# Tuning a minibinder against an archaeal SprT-like protein

The target is an SprT-like domain-containing protein from an Altiarchaeales archaeon.

Target sequence: MIGKNEEIINLTEKLKKEYRRLNDERFDGLLPDYEVRFSMKAYRTHGSINFQRKRINISLPLLKQYGWESVNQTLLHEMTHLYIHLKGGRASHSKRFWREFQKRGGRRDKIKVDPVDCYVYACPTCGMEIKRLKKIKQPWRHSCLKCDRSYNPRHRIYLKRDKGQRGLN

Starting binder: DDDDYLEALEDLYEEAADAESREEALRLAREFIEKYGPNSPYGSAEFDEEELEDYAEEAVDEYQEEYGIVIPP

Co-folded model of the target and the binder:
Amino acid sequence: MIGKNEEIINLTEKLKKEYRRLNDERFDGLLPDYEVRFSMKAYRTHGSINFQRKRINISLPLLKQYGWESVNQTLLHEMTHLYIHLKGGRASHSKRFWREFQKRGGRRDKIKVDPVDCYVYACPTCGMEIKRLKKIKQPWRHSCLKCDRSYNPRHRIYLKRDKGQRGLN
Amino acid sequence: DDDDYLEALEDLYEEAADAESREEALRLAREFIEKYGPNSPYGSAEFDEEELEDYAEEAVDEYQEEYGIVIPP
């Protein structure tokens, strides 16, 4: 076993402990024992739950960039889905979901796990940047949500910086 | 498995950025939910038509909010 594998095992054991702690503290111990693990592949998706396999996945990049507080918030988020699922509810981000999540100490965060090398698009009006791993073929088909919640060609996004373009200094 | 699902979800987000219209983005979301339903947070492999449409609309709305972009109708 290589050292990287031992690190993942240790991190996973802590994740299991945090699941059990949150279950006891926030859900009265009522949630079933789900498998919890880290995923190396999820950058944009902080966490996910699979009801058939009874498994919760948490982004390892999220842990690496933002620490255990963010991981525990994501756990709480997925566990709230499980709570609602057990009561026959849909797995959605309804008003009920947000109420149950916040009631149990959840916070609505806009944390983004950014890749190191990405395409950068921008709104010509407000300058808001949008970072992407893959190049958008026709960026002019999309407009800035911040400037106008409806499609508005005045605020079409454009490629500001190509992948790998950096200043040589 | 779950790694395949998560990779497919990341690919969906990237494909939605190339969608020509909201209708196309909704089609992509519906196809994804139908293919990966058993392994998704939506909790069921079999949705009735109304449920599938609701989940697809939510997915597209979440995509737009997450990326800060508007897909044309």
């Amino acid at each position: 076993m290589i050292g990287k594998n031992e690190e993942i095992i240790n991190l996973t054991e802590k994740l299991k402990k945090e699941y059990r702690r949150l279950n006891d503290e926030r859900f009265d111990g009522l949630l079933p024992d789900y498998e919890v693990r880290f995923s190396m592949k999820a950058y944009r998706t902080h966490g996910s739950i699979n009801f058939q396999r009874k498994r919760i996945n948490i982004s390892l990049p999220l842990l690496k960039q933002y620490g255990w507080e963010s991981v525990n918030q994501t756990l709480l988020h997925e566990m709230t889905h499980l709570y609602i699922h057990l009561k026959g509810g849909r797995a959605s981000h309804s008003k009920r979901f947000w109420r149950e999540f916040q009631k149990r100490g959840g916070r609505r965060d806009k944390i983004k796990v950014d890749p190191v090398d990405c395409y950068v698009y921008a709104c010509p009006t407000c300058g808001m940047e949008i970072k992407r791993l893959k190049k958008i073929k026709q960026p002019w088909r999309h407009s800035c949500l911040k400037c106008d919640r409806s499609y508005n060609p005045r605020h079409r996004i454009y490629l500001k910086r190509d992948k790998g373009q950096r200043g040589l200094n | 498995d779950d790694d395949d699902y998560l990779e497919a979800l990341e690919d969906l987000y990237e494909e939605a950025a190339d969608a020509e219209s909201r209708e196309e983005a909704l089609r992509l979301a519906r196809e994804f939910i139908e293919k990966y339903g058993p392994n998704s947070p939506y909790g069921s492999a079999e949705f009735d038509e109304e449920e599938l449409e609701d989940y697809a609309e939510e997915a597209v709305d979440e995509y737009q909010e997450e990326y800060g972009i508007v897909i044309p109708p």

All structures and outcomes here are computed predictions, untested by experiment.

## The first and third helices

Would a mutant with D3N and Y67E be preferred over the starting binder, our first template? Yes, it is predicted to bind better and becomes the template, the best design so far. In the third helix, Y67 lies against the target's R44 and R132, whereas E67 forms salt bridges with both. In the first helix, N3 trades a salt bridge to target R37 for contact with R53. Matching acid to arginine plausibly helps, though the two mutations share the result.

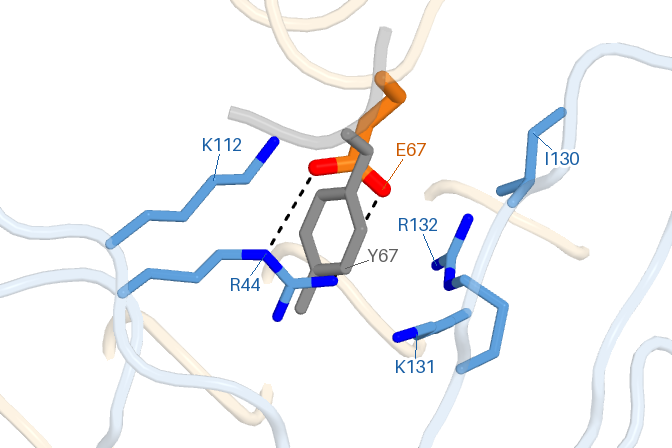
Y67E beside target R44 and R132, with the old side chain gray, the new one orange and target residues blue. Each close-up shows one of several predicted models, with close polar atoms joined by dashes; only those that persist from model to model count as bonds in the text.

How does a mutant with N3E and D4N compare in affinity? It is predicted to match the template closely, so the template stays. E3 exchanges contact with target R53 for a hydrogen bond to target S39, while neither D4 nor N4 holds a steady contact. This end of the first helix seems tolerant.

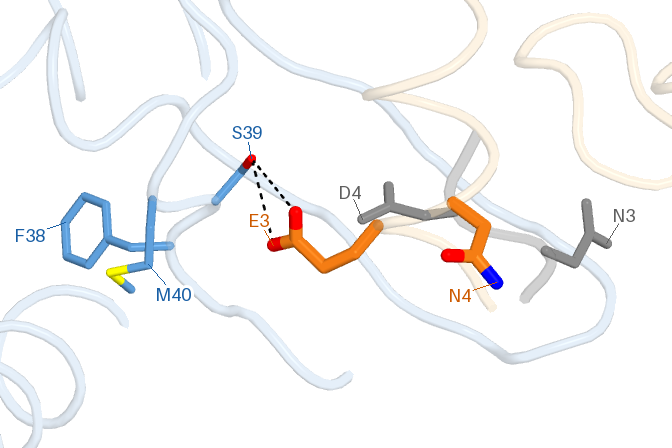
N3E and D4N near target F38, S39 and M40, with the old binder laid onto the new pose.

What do D11S, A16K, I69Y and P73N together do to affinity? They lower it sharply in the prediction, leaving no reliable bound arrangement. In the template, D11, A16 and P73 have little or no target contact, but I69, in the binder's short strand, nestles against target I130 and H142. Tyrosine may be too bulky there, although any of the four could contribute.

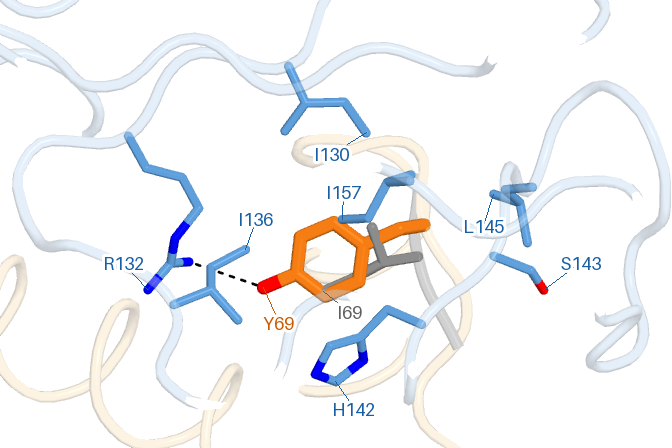
I69Y among target I130, H142 and L145.

Would Y42F with E67A disrupt binding? Yes, predicted binding weakens. Loop position 42 only brushes the target with either ring. A67 gives up the salt bridges to target R44 and R132 and merely grazes I130, making the missing charge the likelier cause.

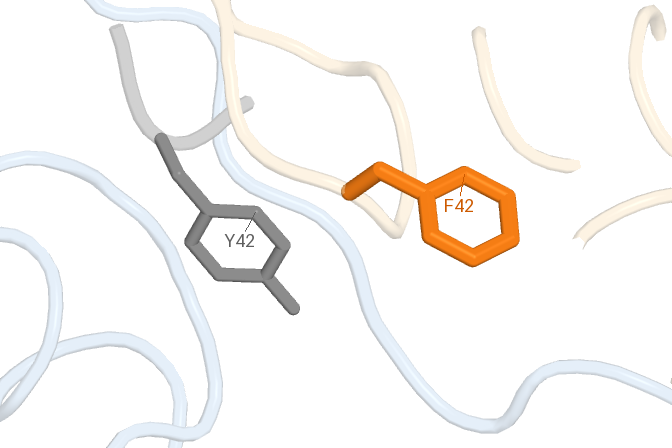
Y42F, with the old binder laid onto the new pose and no target residue close enough to draw.

## Around the target's R44 loop and the binder's tail

Would a mutant with E10K and P72S be favored? No, the template is predicted to bind better. E10, in the first helix, hydrogen-bonds to the backbone of target Y43 and R44 and pairs with R44's charge. K10 makes no steady contact, and the binder shifts. In the tail, S72 keeps proline's contacts with target R141 and Y151 and adds a backbone hydrogen bond, so suspicion falls on the charge reversal.

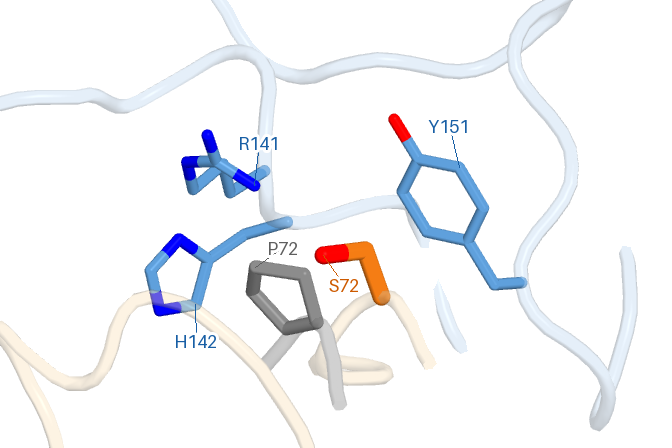
P72S beside target R141, H142 and Y151.

How does a mutant with E14R and E65R measure up? It falls far short in the prediction, with no dependable placement on the target. The template's E14 forms salt bridges with target R44 and R132, and its E65 forms one with R149. Both mutations put positive charge where arginines await, so repulsion is a reasonable explanation.

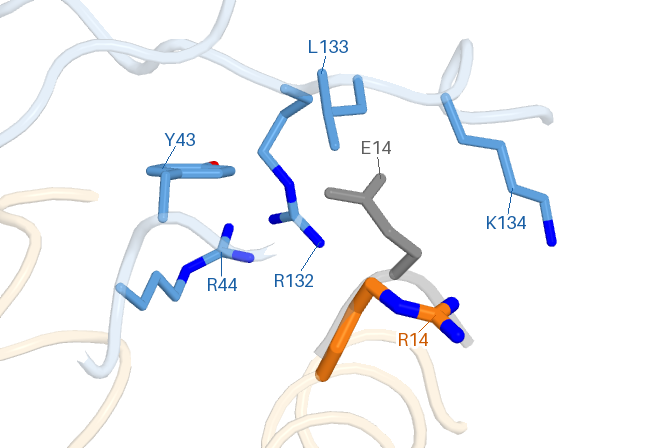
E14R near target R44, R132 and K134, with the mutant laid onto the template's pose.

What happens to affinity with E7Q and I69T? The predicted affinity drops. E7 hydrogen-bonds to the target backbone from M40 to A42, while neutral Q7 only skims that region. T69 stays against target I130 and H142 and even adds a hydrogen bond to H142. However, the binder shifts and its E65 loses the salt bridge to target R149, so the cost cannot be assigned to one site.

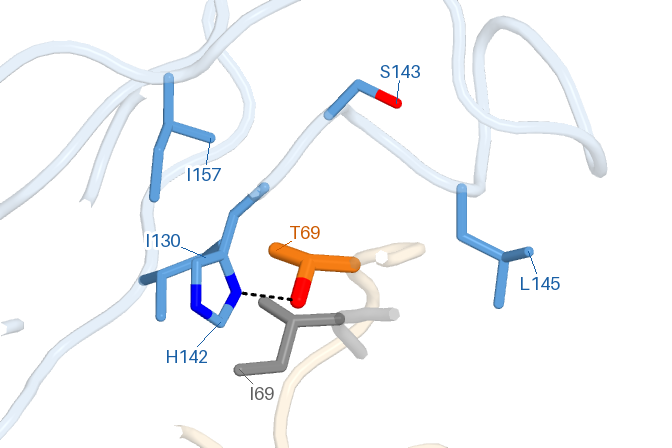
I69T among target I130, H142 and I157.

Would E14D with E67Y interfere with binding? Yes, the model predicts weaker binding. The shorter D14 retains salt bridges to target R44 and R132 and adds one to K134, though it loses hydrogen bonds to the target backbone. Y67 again rests on the arginines without balancing their charge. As with alanine, removing the acid at 67 accompanies a loss.

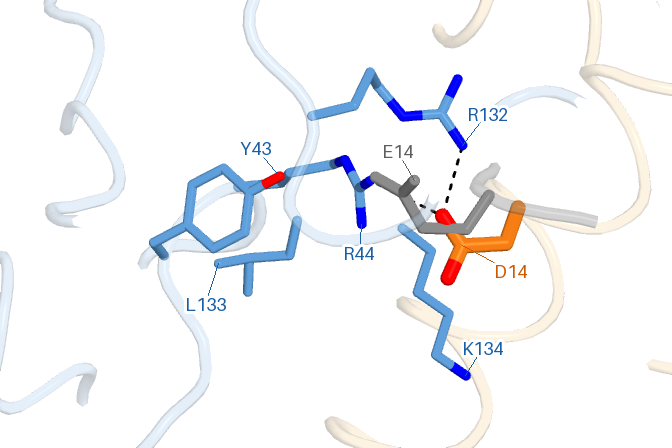
E14D beside target R44, R132 and K134.

Would a mutant with E7F, E10D, E20N and N39S engage the target better? No, the prediction favors the template. F7 touches target K41, but its ring cannot replace glutamate's hydrogen bonds, and D10 hardly reaches the R44 loop. In the binder's loops, N20 gains a hydrogen bond to target R141, while position 39 loses one to N50. The loosened hold of positions 7 and 10 probably matters most.

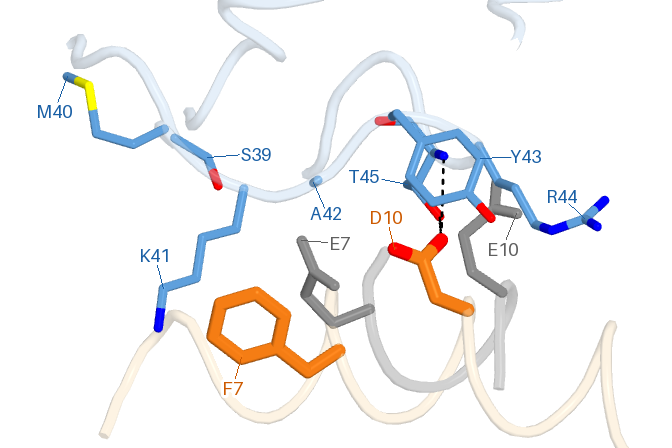
E10D and E7F along the target segment from S39 to T45.

## The first helix and the target surface beneath it

How does a mutant with L6R and E65W compare? It is predicted to be far weaker, and no credible complex emerges. L6 sits snugly against target S39, A42, T45, G47 and N57, where a long, charged arginine may be hard to bury. Tryptophan at 65 also removes the acid that pairs with target R149.

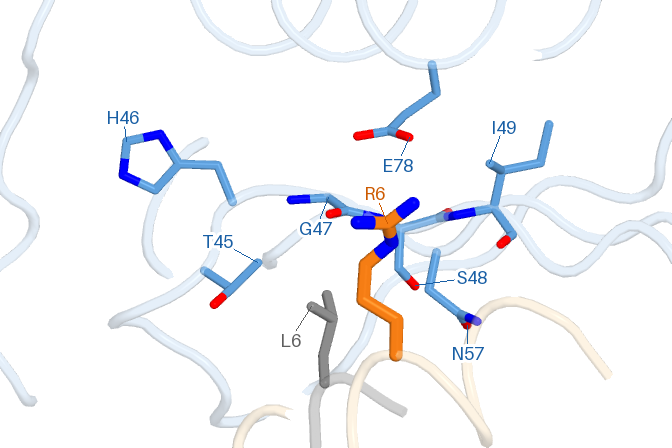
L6R near target T45, G47 and N57, with the mutant laid onto the template's pose.

What do L6M and E14D do to affinity? They raise it in the prediction, and both enter the template. Flexible M6 keeps leucine's contacts and extends to target S48 and S59. D14 preserves the salt bridges to target R44 and R132. Methionine may fill its site better, and the earlier loss with E14D and E67Y now looks more attributable to the tyrosine.

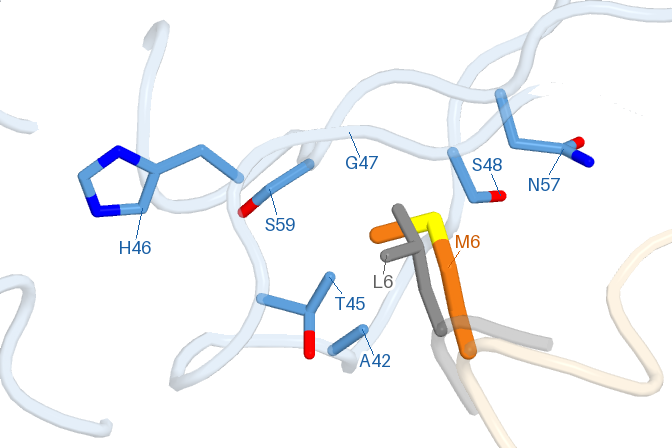
L6M among target T45, G47, S48, N57 and S59.

Would A17L with D18E disturb binding? Yes, predicted binding suffers. At the end of the first helix, L17 keeps alanine's contacts with target I136 and H142 and adds R132. E18 holds target K137 much as D18 does. These contacts do not explain the decline.

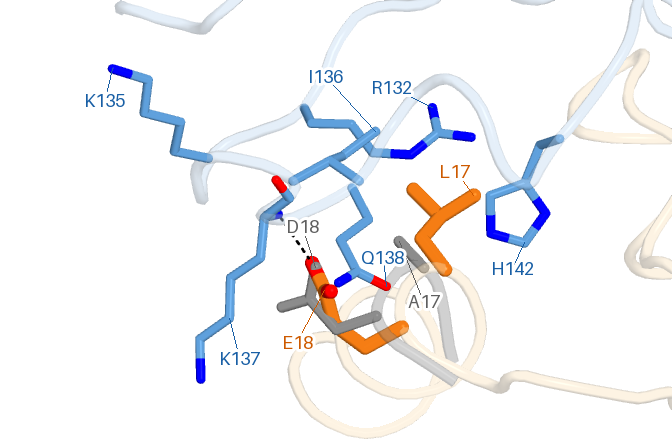
D18E and A17L near target R132, I136, K137 and H142.

## Either side of the binder's strand, and the R44 loop

Would a mutant with E66I and P72A be preferred? Yes, it is expected to bind better and takes over as the template. E66 has no steady contact, whereas I66 leans on target R44. Unlike proline, A72 has a backbone NH to donate, and it forms a backbone hydrogen bond with target R141, as S72 did. The binder's P73 also settles against target Y151. Either mutation could supply the gain.

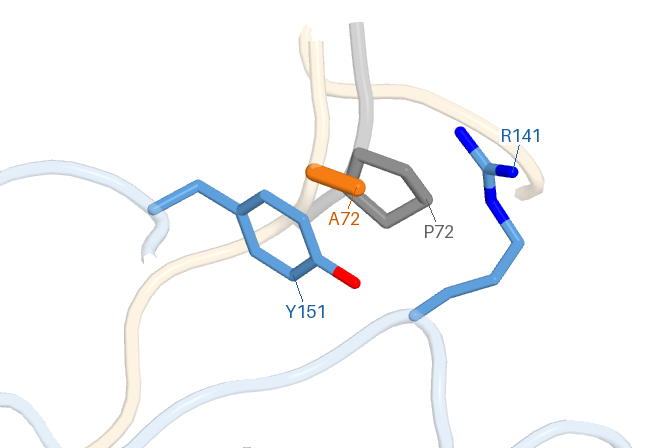
P72A beside target R141 and Y151.

How does a mutant with E10D and E67D fare? Its predicted affinity falls short of the template's. Both aspartates keep their salt bridges, but D10 loses the hydrogen bond to the backbone of target T45, and the binder's I69 and P73 each lose a contact. Charge alone seems insufficient, and glutamate's extra reach may matter at one or both sites.

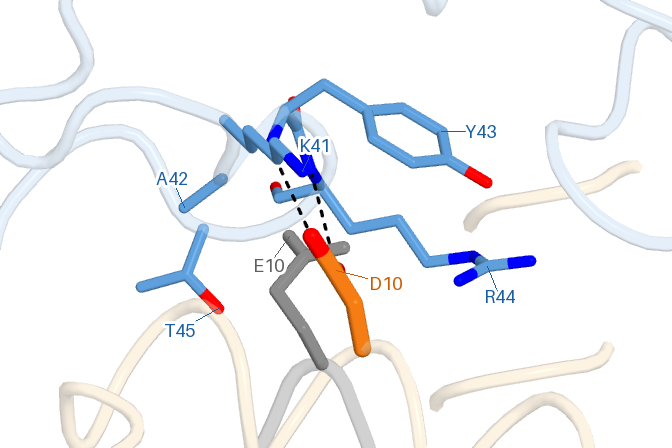
E10D beside target Y43, R44 and T45.

What is the effect of E10N and P38V on affinity? They lower it greatly in the prediction. Position 38 has no steady contact either way. N10 keeps a hydrogen bond to the backbone of target R44 but loses the salt bridge and the bonds to Y43 and T45, and the binder's I66 leaves R44. This again points to E10 as an anchor, though valine could also alter the binder's loop.

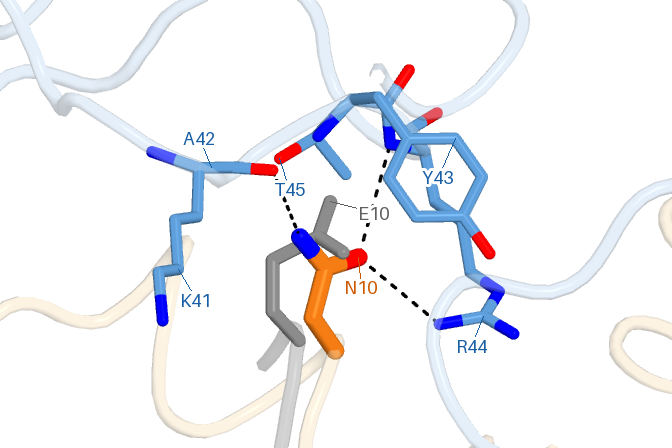
E10N beside target Y43, R44 and T45.

## The binder's loops, strand and helix ends

Would D18G with N39Q disrupt binding? No, predicted binding looks undisturbed, and the template is kept. G18 lets go of target K137, and Q39 only grazes I49, N50 and R53. New contacts elsewhere, including a salt bridge from the binder's D11 to target K41, may compensate.

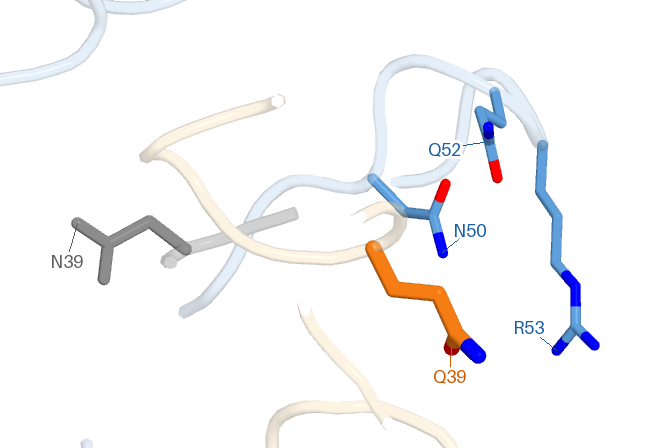
N39Q near target N50, Q52 and R53, with the old binder laid onto the new pose.

Would a mutant with A16F, P38K, N39S and V70N be chosen over the template? Yes, it is predicted to bind better, and all four mutations carry forward. F16 and K38 touch the target only lightly, while the binder's S39 makes a backbone hydrogen bond to target N50. N70 preserves valine's backbone pairing with target S143 and adds hydrogen bonds to S143 and the backbone of D148 and S150. A polar amide seems well suited there, though its contribution is not isolated.

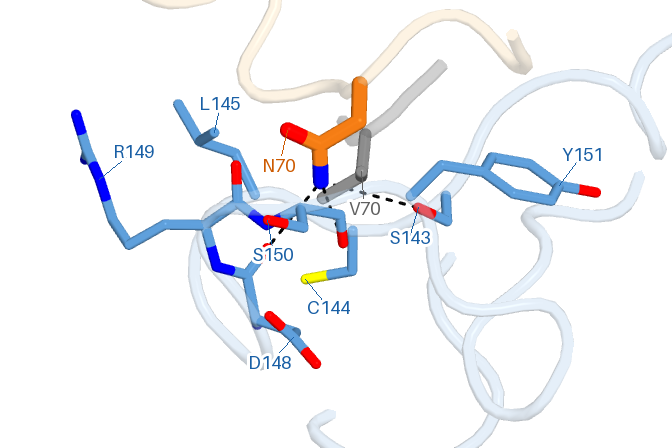
V70N among target S143, D148, S150 and Y151.

How does a mutant with A17I and E65L compare? It trails the template in predicted affinity. I17 adds contact with target R132 and I136, while L65 swaps the salt bridge to R149 for contact with L145. The lost charge pair may be responsible, but this is also another enlargement of A17 that accompanies a decline.

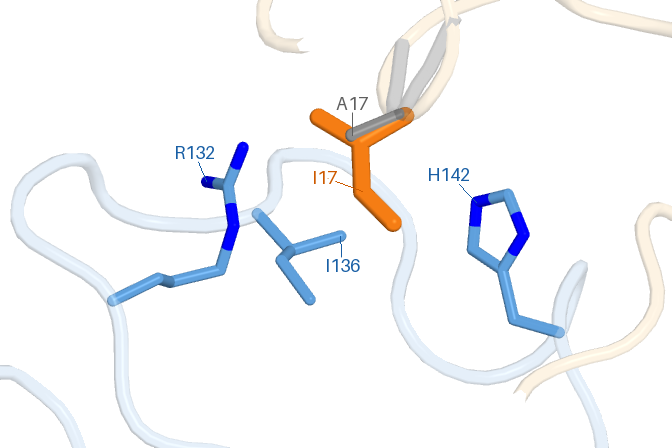
A17I beside target R132, I136 and H142.

## What the target wants

The best design is the template completed by A16F, P38K, N39S and V70N. It is predicted to bind far better than the starting binder, with a confidently modelled interface.

Final binder: DDNDYMEALEDLYDEFADAESREEALRLAREFIEKYGKSSPYGSAEFDEEELEDYAEEAVDEYQEIEGINIAP

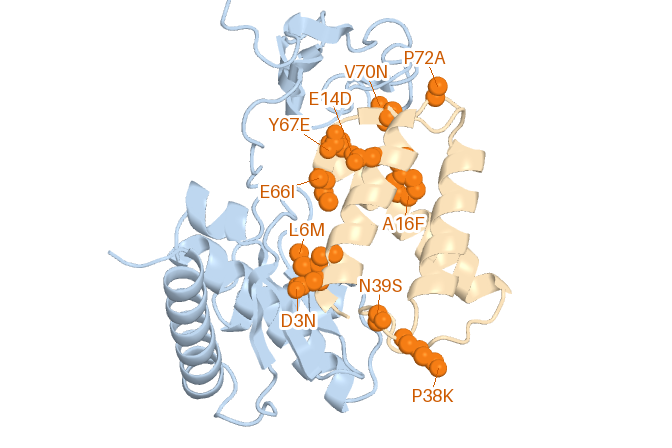
The final complex, with the target pale blue, the binder pale orange and side chains that differ from the start as orange spheres.

The predictions favor acids facing the target's arginines. The binder's E10 grips target R44 and the neighboring backbone, D14 and E67 pair with R44 and R132, and E65 meets R149. Glutamate is favored at 10 and 67, while aspartate serves at 14.

They also favor nonpolar side chains of moderate size: the binder's M6 beside target T45 and G47, I66 against R44, and I69 against I130 and H142. At the binder's tail, the favored design uses N70 to hydrogen-bond around target S143 and A72 to offer a backbone NH to R141. Binder positions 3, 4 and 18 appear more forgiving.

Because mutations always come in groups, these preferences remain inferences. Still, the predictions argue against positive charge at binder positions 6, 10, 14 and 65, removing the acids at 7, 10, 65 or 67, replacing I69 with tyrosine or threonine, and enlarging A17.